Scientist: The target is an SH3 domain-containing protein from Streptomyces, and the binder is a nanobody, numbered sequentially along its chain.

Target sequence: MVTFGIVSAMGAAATTAGAAAADRAGVWAVEGHSFTIRAAASTSSAKLTTIGDSRAKVACTHTPCVRNDNGGSYTCWHGGPSDNDWLKVVWGNRSGWVAAACVEGGRI

Starting nanobody: QVQLAESGGGLVQAGGSLRLSCAASGRISNFKRMGWFRQAPGKERDFVAGIKIKNGSTYYADSVKGRFTITRDNYKNTLYLQMDSLKPEDTAVYYCKGQYLDSSGYYWAAVWGQGTLVTVSS

Structure prediction before any mutation:
Amino acid sequence: MVTFGIVSAMGAAATTAGAAAADRAGVWAVEGHSFTIRAAASTSSAKLTTIGDSRAKVACTHTPCVRNDNGGSYTCWHGGPSDNDWLKVVWGNRSGWVAAACVEGGRI
Amino acid sequence: QVQLAESGGGLVQAGGSLRLSCAASGRISNFKRMGWFRQAPGKERDFVAGIKIKNGSTYYADSVKGRFTITRDNYKNTLYLQMDSLKPEDTAVYYCKGQYLDSSGYYWAAVWGQGTLVTVSS
């Protein structure tokens, strides 16, 4: 289930018992732009989805987010930032990768 | 949390120059990357220039290449944007951004300044 501002397949943002807000790492769109969740840390891998609403939060698989600092090179949008570092996120019942320069990140 | 504060904006004639500064409240050597973004009236905030802090590599949006220069001073913990040959199309609020793994080691984070207005008159 998707909670408000969090995309999670389990519907369990800060999931279970305890009721305490979970301190989860996550990412969201840079205002005015979108980002793509991909099957691997490469722009040649399958696009799983594209998110353009900066209010939609995507949890990282871990806190801290798993990073690939030597993934495929990317440019975020036409004329945008370029780099090759990626973060692993939750998508549905699986994981995906986002280009780290193309997202905001923080506690969600 | 590190804070960023921009300064140096103002009114300038087309063809003129300005230098923007972005003072960090902490060490900029802790950022993976820093950069400048701008938001013109009625438009989305968009990328201008960036620098990879560790190795100093710079990169620019096509619209500003050859006119703008990003630099940093790790001693003063300050990022700069030298803007030359300014055009009315460069009119925008300019924002400084830094991306980093936060001090706890848990969160990939970004911090933005509050922005400085640049107006280029024809």

Colleague: The structures and outcomes here are computed rather than measured, so take them as likely but unconfirmed.

Scientist: The first candidate puts K32Y in the binder's CDR1 loop and Y106R in CDR3. What happens?

Colleague: It is a predicted gain, and both substitutions carry forward. Binder K32 forms a salt bridge with target D85 but sits near the like charge of target R67; tyrosine rests against that arginine instead. Binder R106 keeps the contact with target T63 and adds a hydrogen bond to the backbone of target D23. Either could help, and the pose also shifts, so neither gets sole credit.

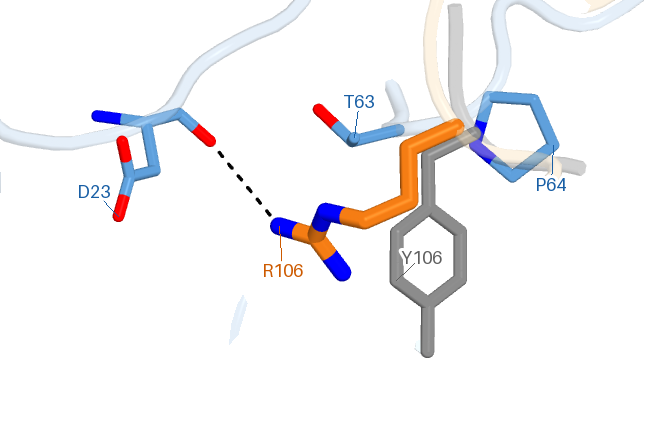
Y106R is shown with the old side chain gray, the new one orange, and target D23, T63 and P64 blue. Only one of the repeated predictions is pictured each time, with dashes for its possible hydrogen bonds; the discussion ignores those that don't recur across predictions.

Scientist: What about R33Y, next door in CDR1?

Colleague: That scores below the best design so far. Binder R33 makes salt bridges with target D83 and D85. In a shifted pose, tyrosine hydrogen bonds to both and still touches target A101, but it has no charge. This acidic patch probably prefers a positive partner.

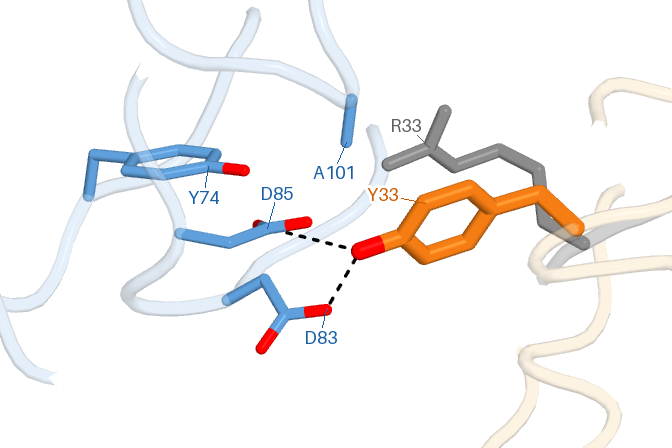
R33Y is shown near target D83, D85 and A101, with the old binder overlaid on the new pose.

Scientist: And R33Y together with R106Y?

Colleague: The predicted loss is large. The pair removes the arginine that bridges to target D83 and D85 and the one that bonds to target D23. The model cannot place this binder reliably, so there are no new contacts to interpret.

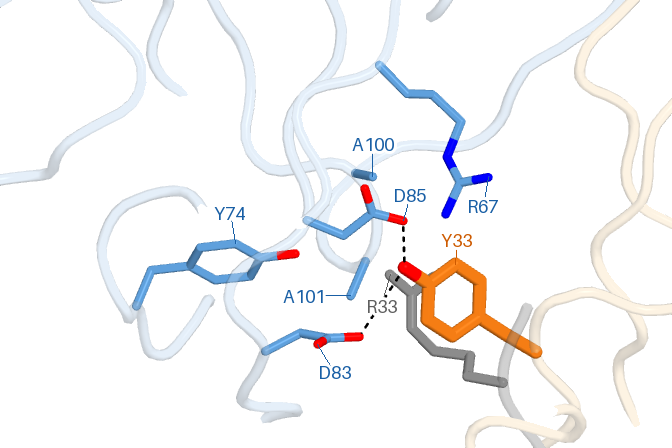
R33Y appears among target R67, Y74, D83, D85 and A101.

Scientist: How does S57T in CDR2 fare?

Colleague: It is predicted to bind more tightly, and T57 is kept. Neither serine nor threonine touches the target consistently. Nearby, binder K52 loses both an unfavorable approach to target R67 and a favorable salt bridge with target D69, so the contacts offer no clear explanation.

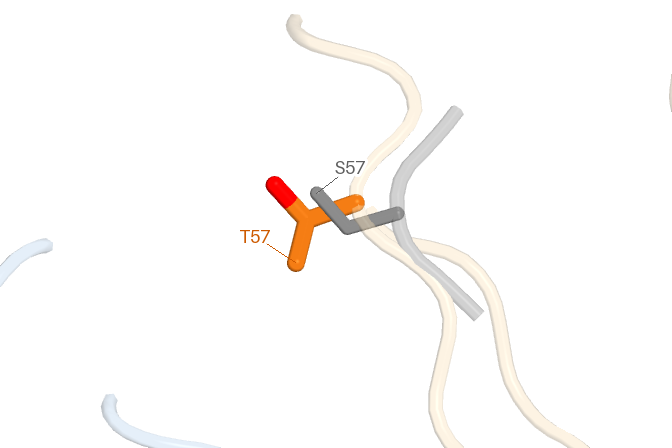
S57T is shown with no target residue close enough to draw.

Scientist: Suppose CDR3 takes L101R and Y107W.

Colleague: Predicted binding is weaker. Binder L101 only grazes target P64, and arginine finds no lasting partner. Binder Y107 lies against target A25, G106 and R107, while tryptophan spreads over target D23, R24, A25, T63 and R107. Elsewhere, binder F47 loses its backbone hydrogen bond with target G79. Broader contact at one position evidently guarantees nothing, though either substitution could be responsible.

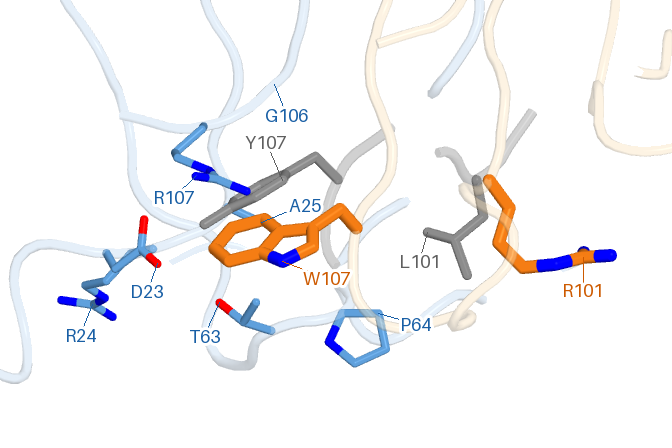
Y107W and L101R are shown with target D23, R24, A25, T63, P64 and R107.

Scientist: What does A110N do, further along CDR3?

Colleague: It scores above the best design so far and joins K32Y, S57T and Y106R. Alanine has no stable contact there, whereas asparagine hydrogen bonds to target E104 and the backbone of target V103. Its short, neutral amide seems well matched to these polar groups at the start of a strand. Binder Q99 also gains hydrogen bonds to target R67 and the backbone of target A100, which may contribute.

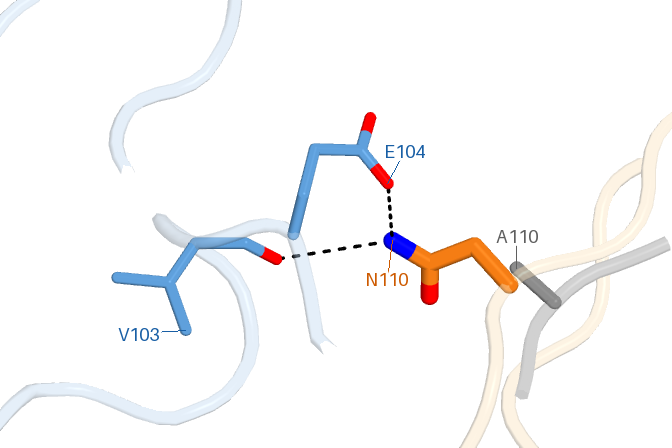
A110N is shown beside target V103 and E104.

Scientist: And N110D at that same position?

Colleague: It is predicted to bind far more weakly. Aspartate touches target E104 and bonds to the backbone of target G105, but asparagine's bonds to target V103 and E104 are gone. Although similar in shape, a charged aspartate side chain cannot donate hydrogen bonds, and it probably sits poorly beside a glutamate.

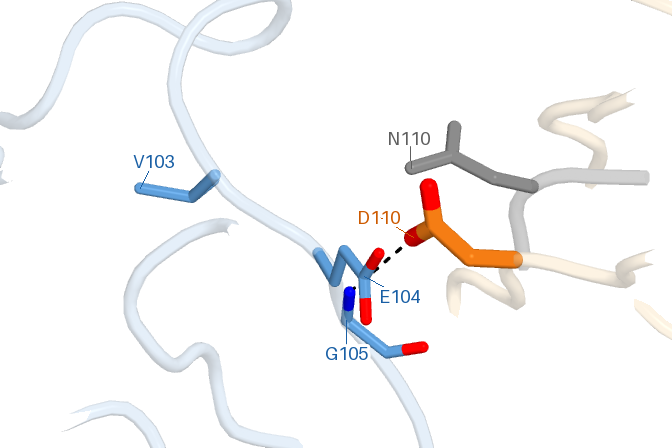
N110D appears with target V103, E104 and G105.

Scientist: What comes of Y59L in CDR2?

Colleague: A large predicted loss. Binder Y59 rests on target S82 and D83, while leucine contacts target P81 and S82. The binder's framework also loosens its hold on this loop: F37 leaves target P81, and F47 loses its backbone bond with target G79. The aromatic ring may help seat the whole loop against the binder.

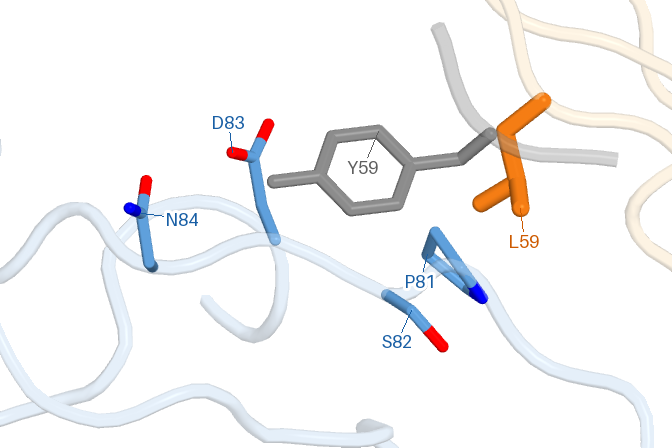
Y59L is shown along target P81, S82, D83 and N84.

Scientist: How does R106Y do alone, restoring the starting residue?

Colleague: It scores below the best design so far. Tyrosine lies against target T63 and P64 but gives up arginine's hydrogen bond to the backbone of target D23. This suggests that arginine is useful in its own right, perhaps because its long side chain can deliver a donor to that backbone.

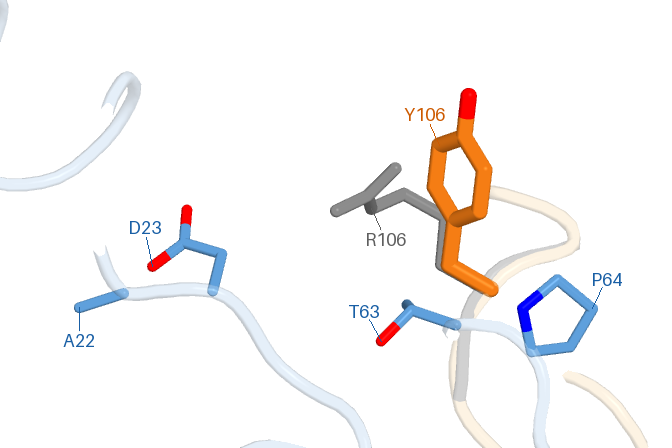
R106Y is shown near target A22, D23, T63 and P64.

Scientist: What if the binder takes N110K?

Colleague: Predicted binding weakens. Lysine forms a salt bridge with target E104, but the bond to the backbone of target V103 disappears, as do binder Q99's bonds to target R67 and A100. A complementary charge apparently does not make up for the hydrogen bonding that comes with asparagine.

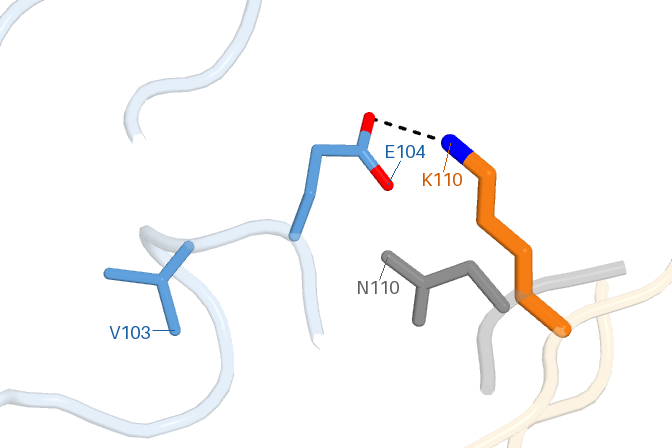
N110K appears next to target V103 and E104.

Scientist: And Y107Q, also in CDR3?

Colleague: That candidate scores far below the best design so far. By now binder Y107 covers target D23, R24, A25, T63, G106 and R107, and bonds to the backbone of that aspartate. Glutamine offers only a hydrogen bond to target R107. The likely cost is the broad, flat surface of the ring, which a slim polar side chain cannot replace.

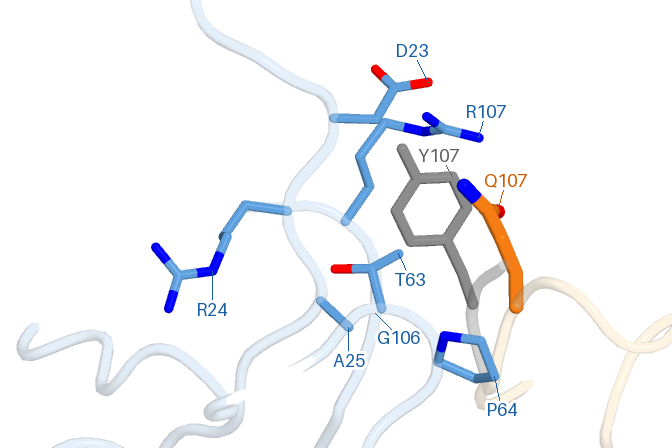
Y107Q is shown among target D23, R24, A25, T63, G106 and R107.

Scientist: What about pairing N30D in CDR1 with N110D?

Colleague: Predicted binding is much weaker. Binder position 30 makes no consistent contact with either residue. Binder D110 again trades asparagine's bonds for one to the backbone of target G105, with its negative charge close to target E104. Since N110D alone is a large predicted loss, it could account for this result, leaving the effect of N30D unknown.

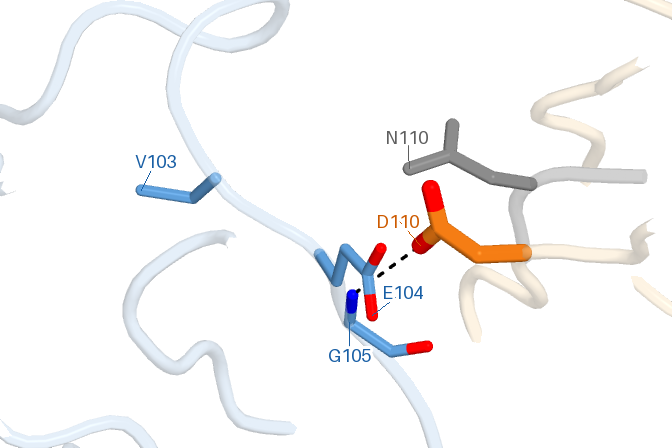
N110D is shown beside target V103, E104 and G105.

Scientist: How does R106N compare?

Colleague: It is a predicted loss. Asparagine still touches target T63 but makes no bond to the backbone of target D23. It can donate hydrogen bonds, so the trouble is plausibly its shorter reach. Tyrosine at this position lacks the same bond.

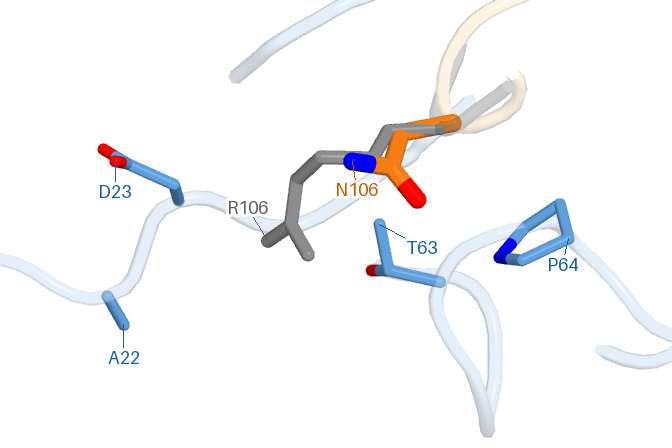
R106N appears with target A22, D23, T63 and P64.

Scientist: And G105Y, one residue earlier in the binder?

Colleague: It is predicted to bind much more weakly. Glycine and tyrosine both merely brush target P64, so the contacts do not explain it. Glycine allows backbone angles that other residues resist, and CDR3 may need that freedom, but this is conjecture.

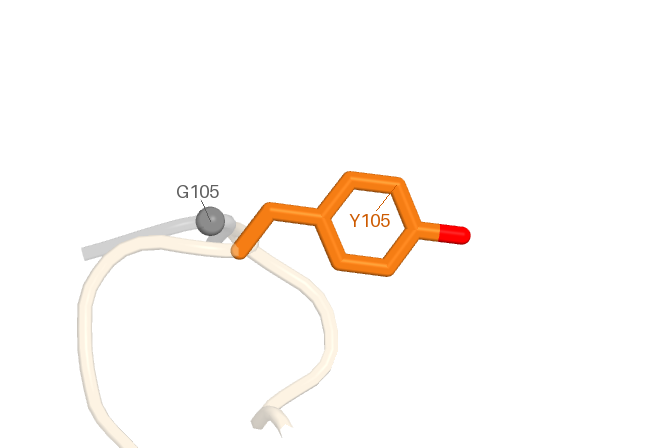
Binder substitution G105Y is shown with no target residue near enough to draw.

Scientist: What happens with N110M?

Colleague: The candidate scores far below the best design so far. Methionine leans on target E104 without reproducing asparagine's hydrogen bonds. Binder W108 also loses contact with target V27 and V103 while picking up target R67. A nonpolar side chain seems to leave the polar site unsatisfied and to disturb the packing nearby.

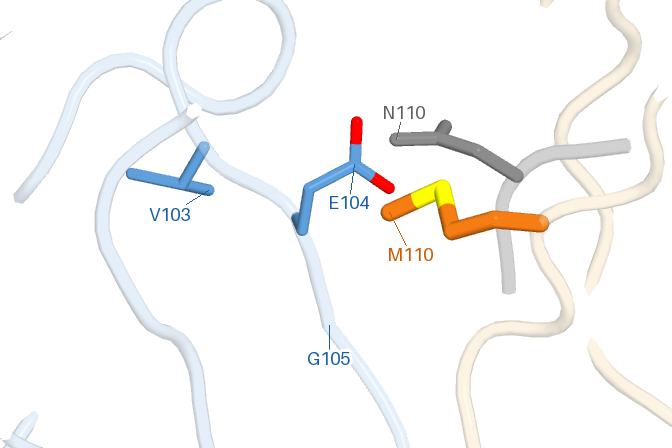
N110M is shown near target V103, E104 and G105.

Scientist: And an aromatic ring there, with N110F?

Colleague: That is also a large predicted loss. Phenylalanine lies against target E104 and G105, but its ring cannot replace the amide's bonds. Binder K97 gains a salt bridge with target E104, while binder Q99 loses its bonds to target R67 and A100. Well-placed hydrogen bonds appear to matter more here than bulk.

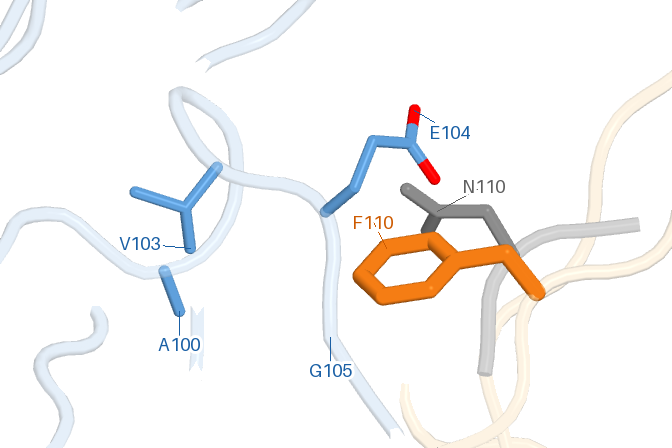
N110F appears among target A100, V103, E104 and G105.

Scientist: Back in CDR1, what do Y32D and R33G do together?

Colleague: Predicted binding is far weaker. Binder D32 keeps tyrosine's contact with target R67 and adds a salt bridge to it, but also approaches the like charges of target D69 and D85. Glycine loses binder R33's salt bridges with target D83 and D85 and its contact with target A101. Making CDR1 more negative probably suits this largely acidic surface poorly, though the two effects cannot be separated.

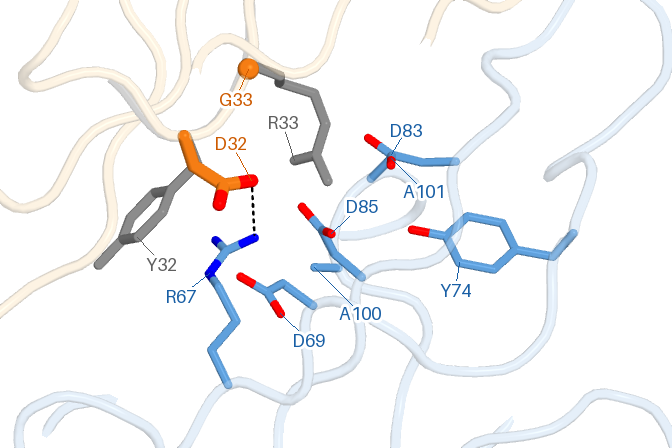
Y32D and R33G are shown with target R67, D69, D83, D85 and A101.

Scientist: What is the result of K52N in CDR2?

Colleague: A large predicted loss. Binder K52 has a salt bridge with target D83 and a hydrogen bond to target N84. Asparagine still touches and hydrogen bonds to that aspartate, but loses the charge pairing and the bond to target N84. As with R33Y, a neutral hydrogen bond seems a poor substitute for a positive charge here.

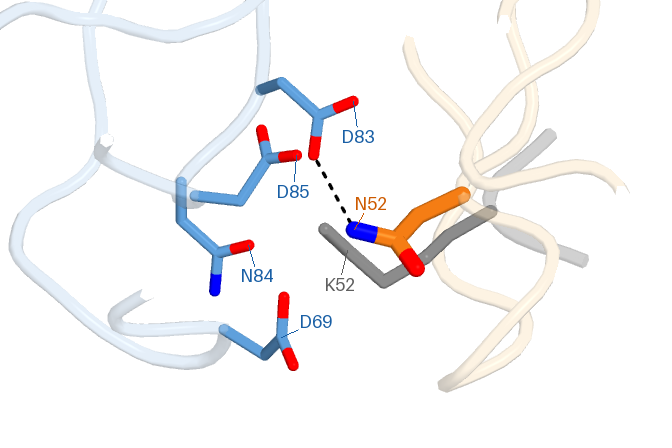
K52N is shown near target D69, D83, N84 and D85.

Scientist: And Y32P in CDR1?

Colleague: It scores below the best design so far. Binder Y32 rests against target R67, whereas proline has no stable contact. Binder R33 gains a salt bridge with target D69 but leaves target A101, and binder K52 loses its salt bridge with target D83. Proline's constrained backbone may reshape the loop, on top of the loss of the aromatic ring.

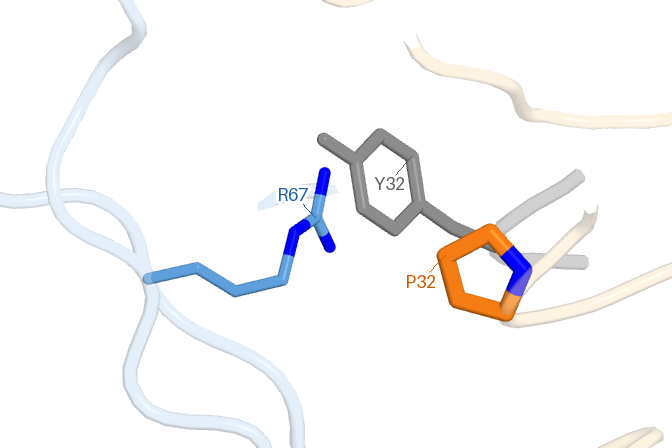
Y32P appears beside target R67.

Scientist: Which design is best overall?

Colleague: The one carrying K32Y, S57T, Y106R and A110N. It scores far above the starting nanobody, and its interface is predicted with confidence.

Its sequence is: QVQLAESGGGLVQAGGSLRLSCAASGRISNFYRMGWFRQAPGKERDFVAGIKIKNGTTYYADSVKGRFTITRDNYKNTLYLQMDSLKPEDTAVYYCKGQYLDSSGRYWANVWGQGTLVTVSS

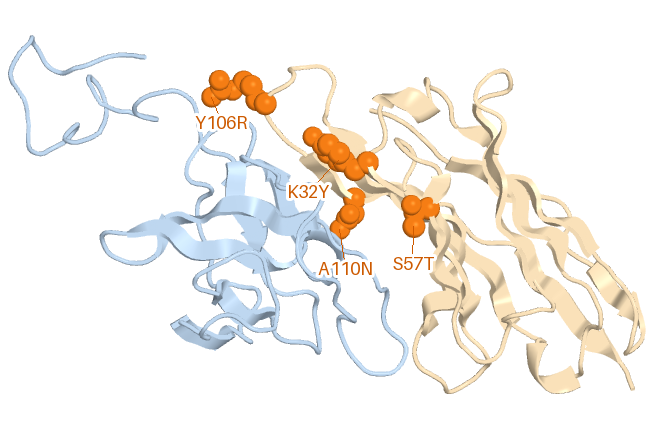
The whole final complex is shown with the target pale blue, the binder pale orange, and side chains that differ from the start as orange spheres.

Scientist: So what does this target want from a binder?

Colleague: The predictions favor positive side chains at binder positions 33 and 52, facing the acidic patch around target D83 and D85. They favor tyrosine at binder 32 against target R67, at binder 59 against target S82 and D83, and at binder 107 across the surface around target A25. Binder F37 and F47 hold the loop around target P81, and binder W108 covers target V27, L87 and V103, though no substitution tests those three directly.

In CDR3, the favored polar residues reach the target's backbone: arginine at binder 106 for target D23, and asparagine at binder 110 for target V103, with a bond to target E104 as well. Threonine at binder 57 and glycine at binder 105 are preferred for reasons the contacts leave open. The predictions argue against removing the positive charges at the acidic patch, replacing those tyrosines with smaller residues, and putting an acidic, long basic or bulky nonpolar side chain at binder 110.